Researcher: What is the target, and where does the binder sit?

Modeller: It is an HPt domain-containing protein from diatoms (Bacillariophyta). A nanobody is modelled against its N-terminal segment and C-terminal helix. Every structure and every verdict on binding here comes from prediction, with nothing measured.

Researcher: These are the sequences, numbered sequentially along each chain rather than by an antibody scheme.

Target: MSTQVIDWDEAMQQCGEDEEFLRELLGDLRDETNTQMAKMEEVIRNPTGSPFVELHRAAHVIKGAASNLMCSQLRDTALALESAATSAANAPDGATNPAVIDTVKAKFEELKNAVCLYNAHLTSLNV

Starting nanobody: QVQLVESGGGSVQPGGSLRLSCVVSGYTSSTRFLGWFRQVPGKGLEWVSGIRWKSGTTYYADSVKGRFTISQDNAKNTVYLQMNSLKPEDTAMYYCAALVYDEVPRGLYFYWGKGTQVTVSS

Folding the sequences together gives this model.
């Protein structure tokens, strides 16, 4: 069983074969992702206003950045959370429906796992 | 393809020690990093420790620094995690994983073992 972290050759191609530039961008993605994860943790712990809209926005940021760097697991788990949050925001009683809430939390946990693997892989690169 | 088999899990009292082993087979020169992750049922995956295969450079999560030591024995294709001063919070399924550059499709992939259970309780 395996989990792809990044299409390295394509990411290098997109960076003009400049590994130092790619390494900078990978660090930037880590920093942005950690920022958005912290926002989502706070929203989940202390929901005020429109929590599903806030989760959608944070996931959208991660999805876009991960797509630009060929990090398919991070992109796909962020997309899944983004989609679940949008559906929850549109559901008639989504804020109080346990099945809807559980689905969103499950997608958030999948994204957290992807972030864990992404960060571990950067450690292997000394980024 | 790379295969990983963990062993050495078990039950221990707080303050005790365990040593986990991960035997790597099918290894290629494209393996960059081996490490340990852990997961409590119903919680997310947590990175614990890693070692760069070629250089031997070691890394640790803050929650285990000073208590856990990762090492390798290249002659046996084995990575170890020595766990000392164990706490109830260390109870989890522990997974060995290898970060490998694979060509089909191209990329960096983590390959996973099946896990070994560590339980720390009175």
């Amino acid at each position: 069983m395996s989990t792809q972290v990044i299409d390295w050759d394509e990411a290098m191609q997109q960076c003009g074969e400049d590994e130092e530039f790619l390494r900078e961008l990978l660090g930037d993605l880590r920093d942005e992702t950690n920022t958005q994860m912290a926002k989502m943790e706070e929203v989940i712990r202390n929901p005020t206003g429109s929590p599903f809209v806030e989760l959608h926005r944070a996931a959208h940021v991660i999805k876009g950045a991960a797509s630009n760097l060929m990090c398919s697991q991070l992109r796909d788990t962020a997309l899944a959370l983004e989609s679940a949050a949008t559906s929850a925001a549109n559901a008639p009683d989504g804020a109080t429906n346990p099945a809807v809430i559980d689905t969103v939390k499950a997608k958030f946990e999948e994204l957290k796992n992807a972030v864990c693997l992404y960060n571990a892989h950067l450690t292997s690169l000394n980024v | 393809q790379v295969q990983l088999v963990e062993s050495g899990g078990g039950s221990v009292q707080p303050g005790g020690s365990l040593r986990l082993s991960c035997v790597v087979s099918g290894y290629t020169s494209s393996t960059r990093f081996l490490g340990w992750f852990r997961q409590v049922p119903g919680k997310g995956l947590e990175w614990v420790s890693g070692i760069r295969w070629k250089s031997g450079t070691t890394y640790y999560a803050d929650s285990v620094k000073g208590r856990f030591t990762i090492s390798q024995d290249n002659a046996k294709n084995t990575v170890y995690l020595q766990m000392n001063s164990l706490k109830p919070e260390d109870t989890a399924m522990y997974y060995c994983a290898a970060l490998v550059y694979d060509e089909v499709p191209r990329g960096l992939y983590f390959y996973w073992g099946k896990g070994t259970q560590v339980t720390v309780s009175s």

Mutations are in the nanobody, each made on the best design so far, the reference. What does R106H + G107N + F110Y do in CDR3?

Modeller: It ranks far lower. In the reference, R106 forms salt bridges with target D7 and D9, G107 skims the N-terminal segment, and F110 rests against target V5, L117 and H121. The variant has no reliable placement, so its contacts are unknown. Losing the positive charge may contribute.

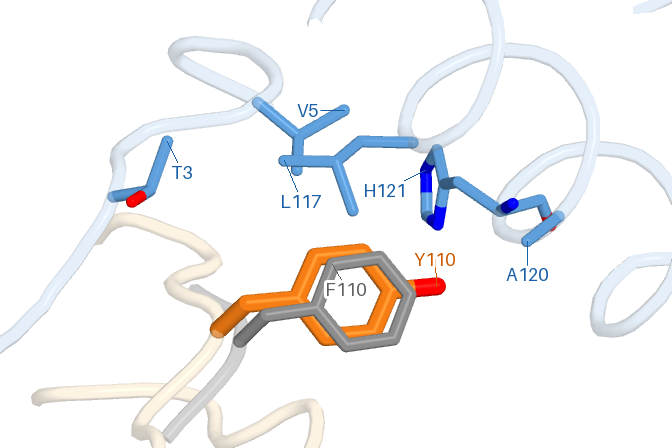
F110Y beside target V5, L117 and H121, with the old side chain gray, the new one orange and target residues blue. The close-ups each come from a single predicted structure, whose polar contacts are dashed; the description keeps to bonds found in a majority of the models.

Researcher: And V104T + F110Y, also in CDR3?

Modeller: The calculation strongly disfavors it. V104 has no lasting contact to lose, while F110 gains a hydroxyl beside target L117 and H121. The complex is too uncertain to show which matters.

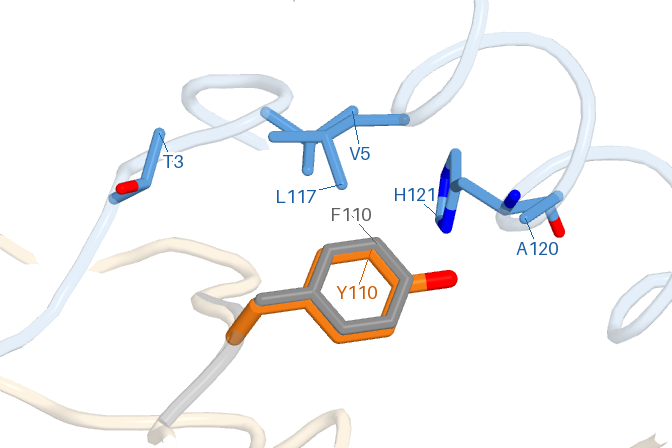
F110Y with target V5, L117 and H121.

Researcher: What about Y101R + Y109H?

Modeller: That comes out behind in the prediction, with no trustworthy pose. In the reference, Y101 hydrogen-bonds to target D9, and Y109 lies along target S2, T3 and Q4, hydrogen-bonding to Q4. Arginine could pair with aspartate, but the tyrosines' shapes may count for more.

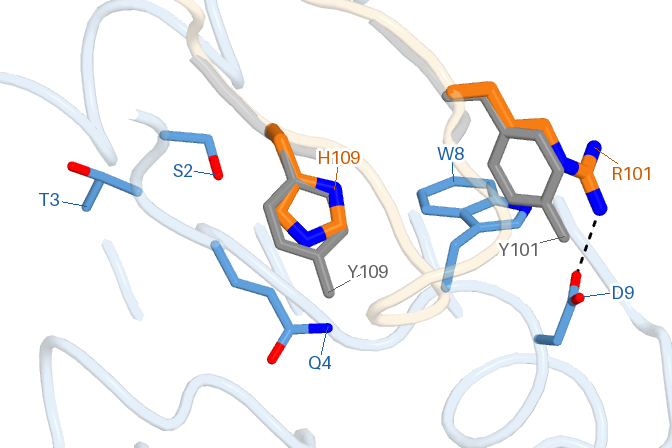
Y101R + Y109H with target S2, T3, Q4 and D9.

Researcher: How does L99K + F110W fare?

Modeller: It is expected to be a weaker binder. Both original CDR3 residues touch target H121. Burying a charge and a larger ring there could be costly, though the binding mode is unresolved.

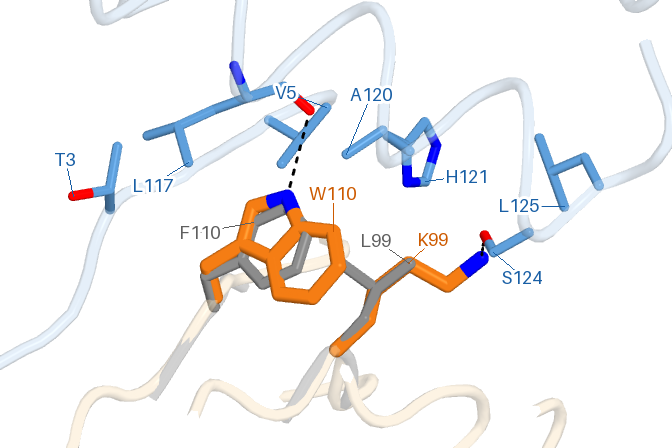
L99K + F110W with target V5, L117 and H121.

Researcher: And L99W + L108Y + Y111E?

Modeller: This ranks lower, without a dependable structure. In the reference, L108 pairs its backbone with target V5 and I6, L99 meets H121, and Y111 leans on S2. Bigger rings at 99 and 108 might crowd that pairing, but the new charge at 111 could also matter.

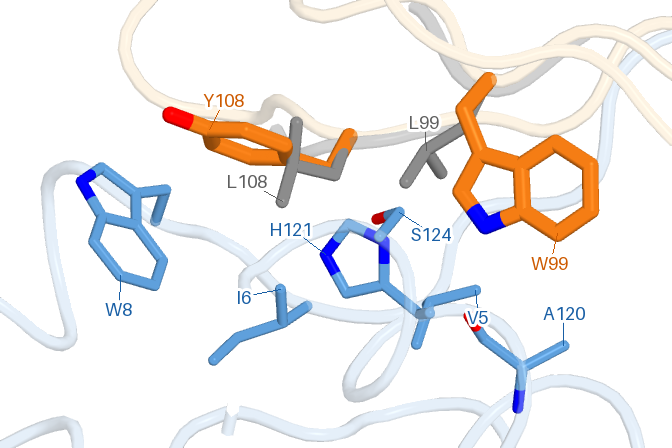
L99W + L108Y with target V5, I6 and H121.

Researcher: What happens with R52Y + R106P?

Modeller: It is predicted to be strongly deleterious, and the placement is uncertain. R52, in CDR2, originally hydrogen-bonds to target N126. Proline at 106 has neither a charge for target D7 and D9 nor a backbone NH, a plausible cost.

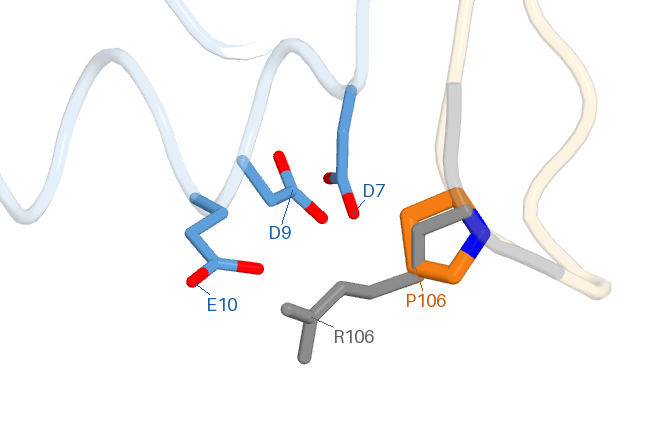
R106P with target D7, D9 and E10.

Researcher: And F33N + L99F + Y111F?

Modeller: It falls far behind in the prediction. F33, in CDR1, covers target T123 and S124, which a small polar asparagine would probably do less well. The residues facing target H121 and S2 change too, and no reliable complex separates the effects.

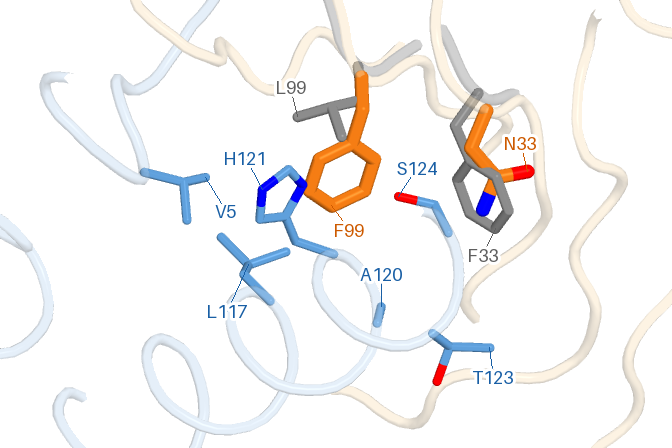
F33N + L99F with target H121, T123 and S124.

Researcher: What does E103S + L108T do in CDR3?

Modeller: It ranks higher and becomes the reference. T108 keeps the backbone pairing with target V5 and I6. It trades leucine's packing against I6 for hydrogen bonds to the I6 backbone and to H121, which it also rests against. Y109 loses contact with target S2. A small hydroxyl linking strand and helix may explain the gain, although E103S, which makes no steady contact, also removes a negative charge from a loop facing an acidic patch.

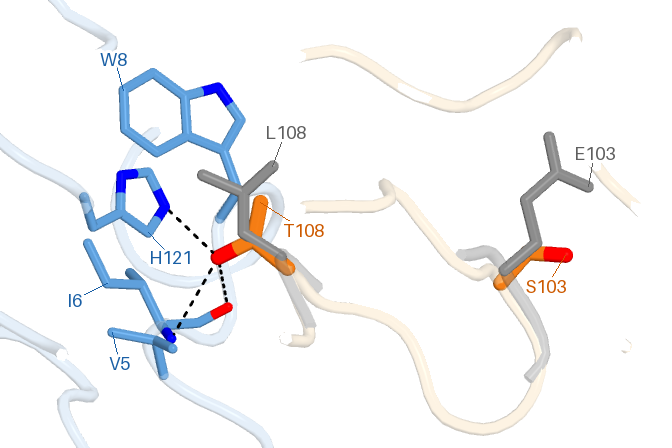
E103S + L108T with target V5, I6 and H121.

Researcher: What about F33Y + Y59F?

Modeller: It is expected to be a much weaker binder, with no credible pose. It adds a hydroxyl to the ring against target S124 and removes one from CDR2's Y59, which touches target T123 and hydrogen-bonds to N126. Either could be responsible.

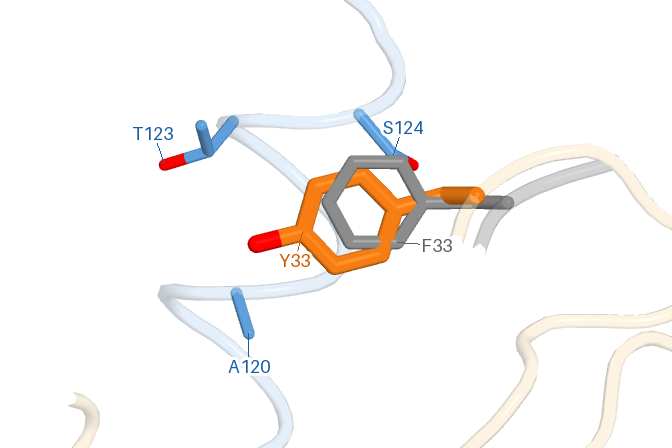
F33Y with target A120, T123 and S124.

Researcher: And R32E + R52K + P105N, across the three CDRs?

Modeller: The calculation strongly favors it, so all three carry forward. R52 only grazes target S124 and N126 in the reference, whereas K52 hydrogen-bonds to the S124 backbone. Lysine's amine may suit the exposed carbonyls at this helix end. Position 32 stays out of contact, N105 just brushes target Q4, and R106 loses its packing against D9. No mutation can be credited alone.

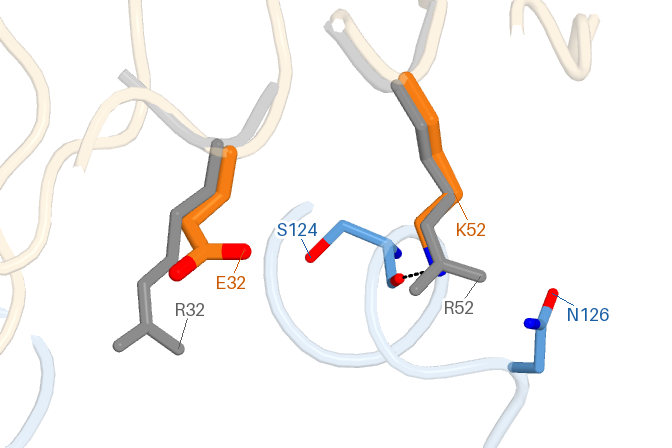
R32E + R52K with target S124 and N126.

Researcher: How about F33Y + F110R?

Modeller: That ranks far lower, and the complex is poorly defined. Arginine would put a charge against the nonpolar target V5 and L117, where phenylalanine sits. F33Y, facing target S124, is suspect too, having appeared in another large drop.

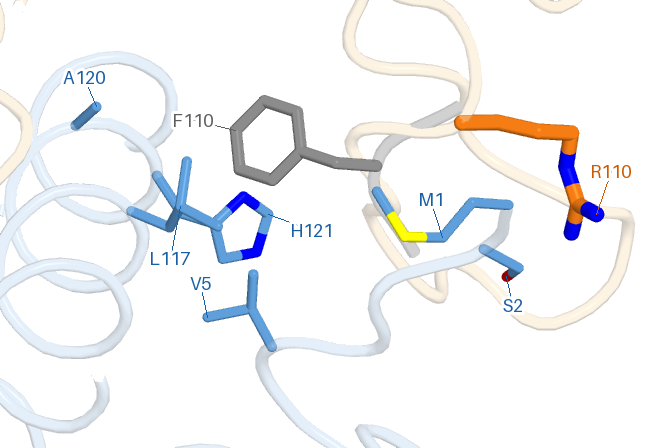
F110R with target V5, L117 and H121.

Researcher: And L34I + V100T + F110Y + Y111F?

Modeller: It is predicted to be beneficial and becomes the reference. Y110 keeps the ring against target V5 and L117 and adds hydrogen bonds to the backbone of L117 and H121, while the backbone bond to T3 disappears. F111 still touches target S2, and positions 34 and 100 remain off the interface. The new bonds may help, but F110Y also appears in two much poorer variants, so its companions or background evidently matter.

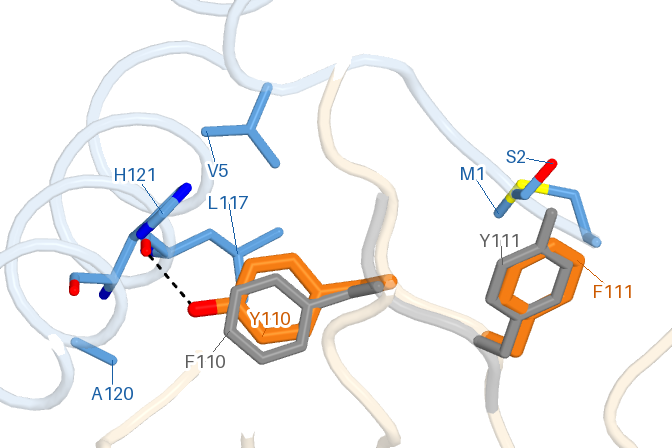
F110Y + Y111F with target S2, V5, L117 and H121.

Researcher: What does L99V + R106D + F111Y give?

Modeller: It comes out far behind in the prediction. R106 forms salt bridges with target D7 and E10 in the reference, whereas D106 puts a negative charge near D9, making repulsion a likely cause. V99 hardly reaches target H121, and Y111 leaves S2. Elsewhere, Y101 loses its packing against D9, and T108 loses its added hydrogen bonds to I6 and H121.

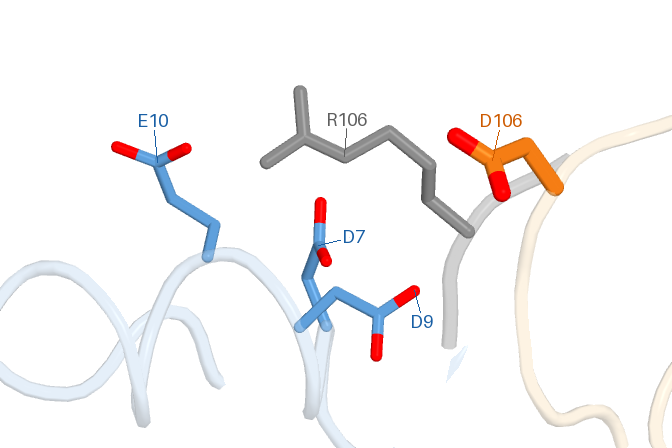
R106D with target D7, D9 and E10.

Researcher: And F33I + G107M + Y109T + Y110L?

Modeller: The calculation disfavors it heavily and yields no convincing arrangement. It removes the rings facing target S124, S2 to Q4, and V5 and L117, and adds bulk at a glycine beside the N-terminal strand. Lost packing and crowding are both plausible.

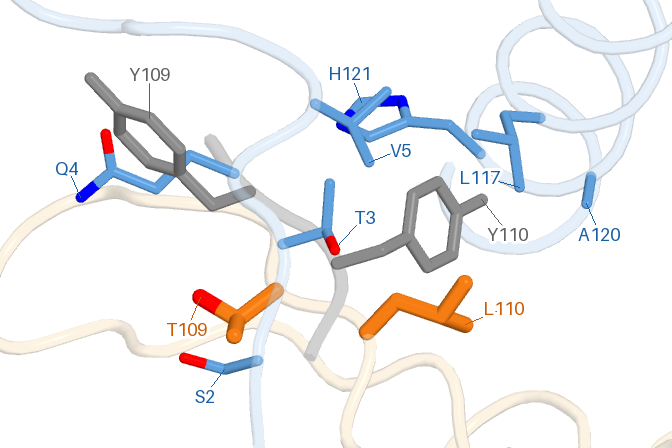
Y109T + Y110L with target Q4, V5, L117 and H121.

Researcher: What about K52F + T108R + F111T?

Modeller: It ranks far lower, with an unreliable pose. Phenylalanine cannot reproduce lysine's hydrogen bond to target S124, and arginine may be too long for threonine's place between target I6 and H121. The ring against target S2 goes as well.

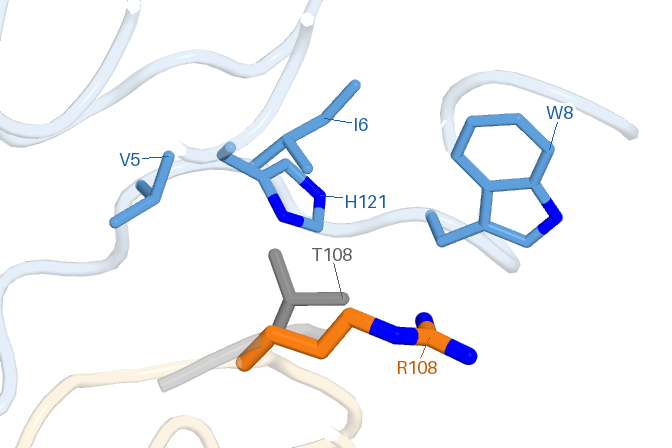
T108R with target V5, I6 and H121.

Researcher: And N105L + F111L?

Modeller: It is predicted to be neutral, so the reference stays. L111 only skims target S2. The backbone hydrogen bond to target Q4 shifts from R106 to L105, while R106 pairs its backbone with target W8. These changes may be minor or may offset each other.

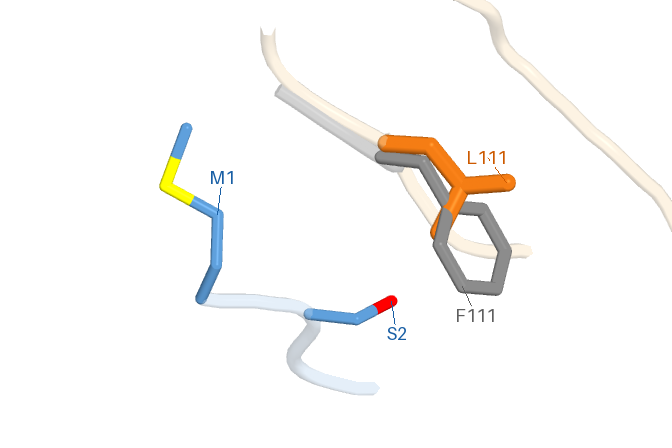
F111L with target M1 and S2.

Researcher: Which design is best overall?

Modeller: The one carrying R32E + L34I + R52K + V100T + E103S + P105N + L108T + F110Y + Y111F. It ranks far above the start, with a confidently predicted interface.

Final nanobody: QVQLVESGGGSVQPGGSLRLSCVVSGYTSSTEFIGWFRQVPGKGLEWVSGIKWKSGTTYYADSVKGRFTISQDNAKNTVYLQMNSLKPEDTAMYYCAALTYDSVNRGTYYFWGKGTQVTVSS

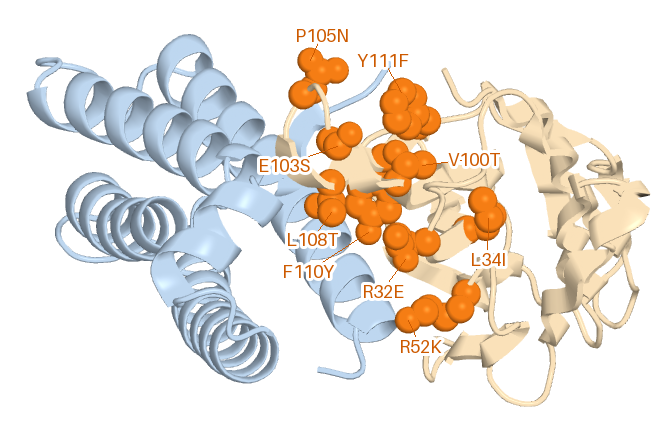
The whole final complex, with the target pale blue, the binder pale orange and side chains differing from the start as orange spheres.

Researcher: So what does this target want from a binder?

Modeller: The predictions favor a CDR3 that pairs with the target's N-terminal strand while reaching its C-terminal helix. That means a small hydroxyl residue at binder 108 for target I6 and H121, a ring at 110 against V5 and L117, arginine at 106 for the acidic D7, D9 and E10 patch, and leucine at 99 beside H121. Binder Y101 and Y109 supply hydrogen bonds to target D9 and Q4.

At the helix end, they favor binder F33, K52 and Y59 around target T123, S124 and N126. Framework residues F37, L45, W47 and W112, never varied, cover the helix between target N113 and T123. Binder 105 and 111 appear more tolerant.

The predictions argue against losing the positive charge at 106, adding bulk at 99 or 108, putting a charge at 110, or replacing F33. Since every variant combines mutations, these preferences are inferences.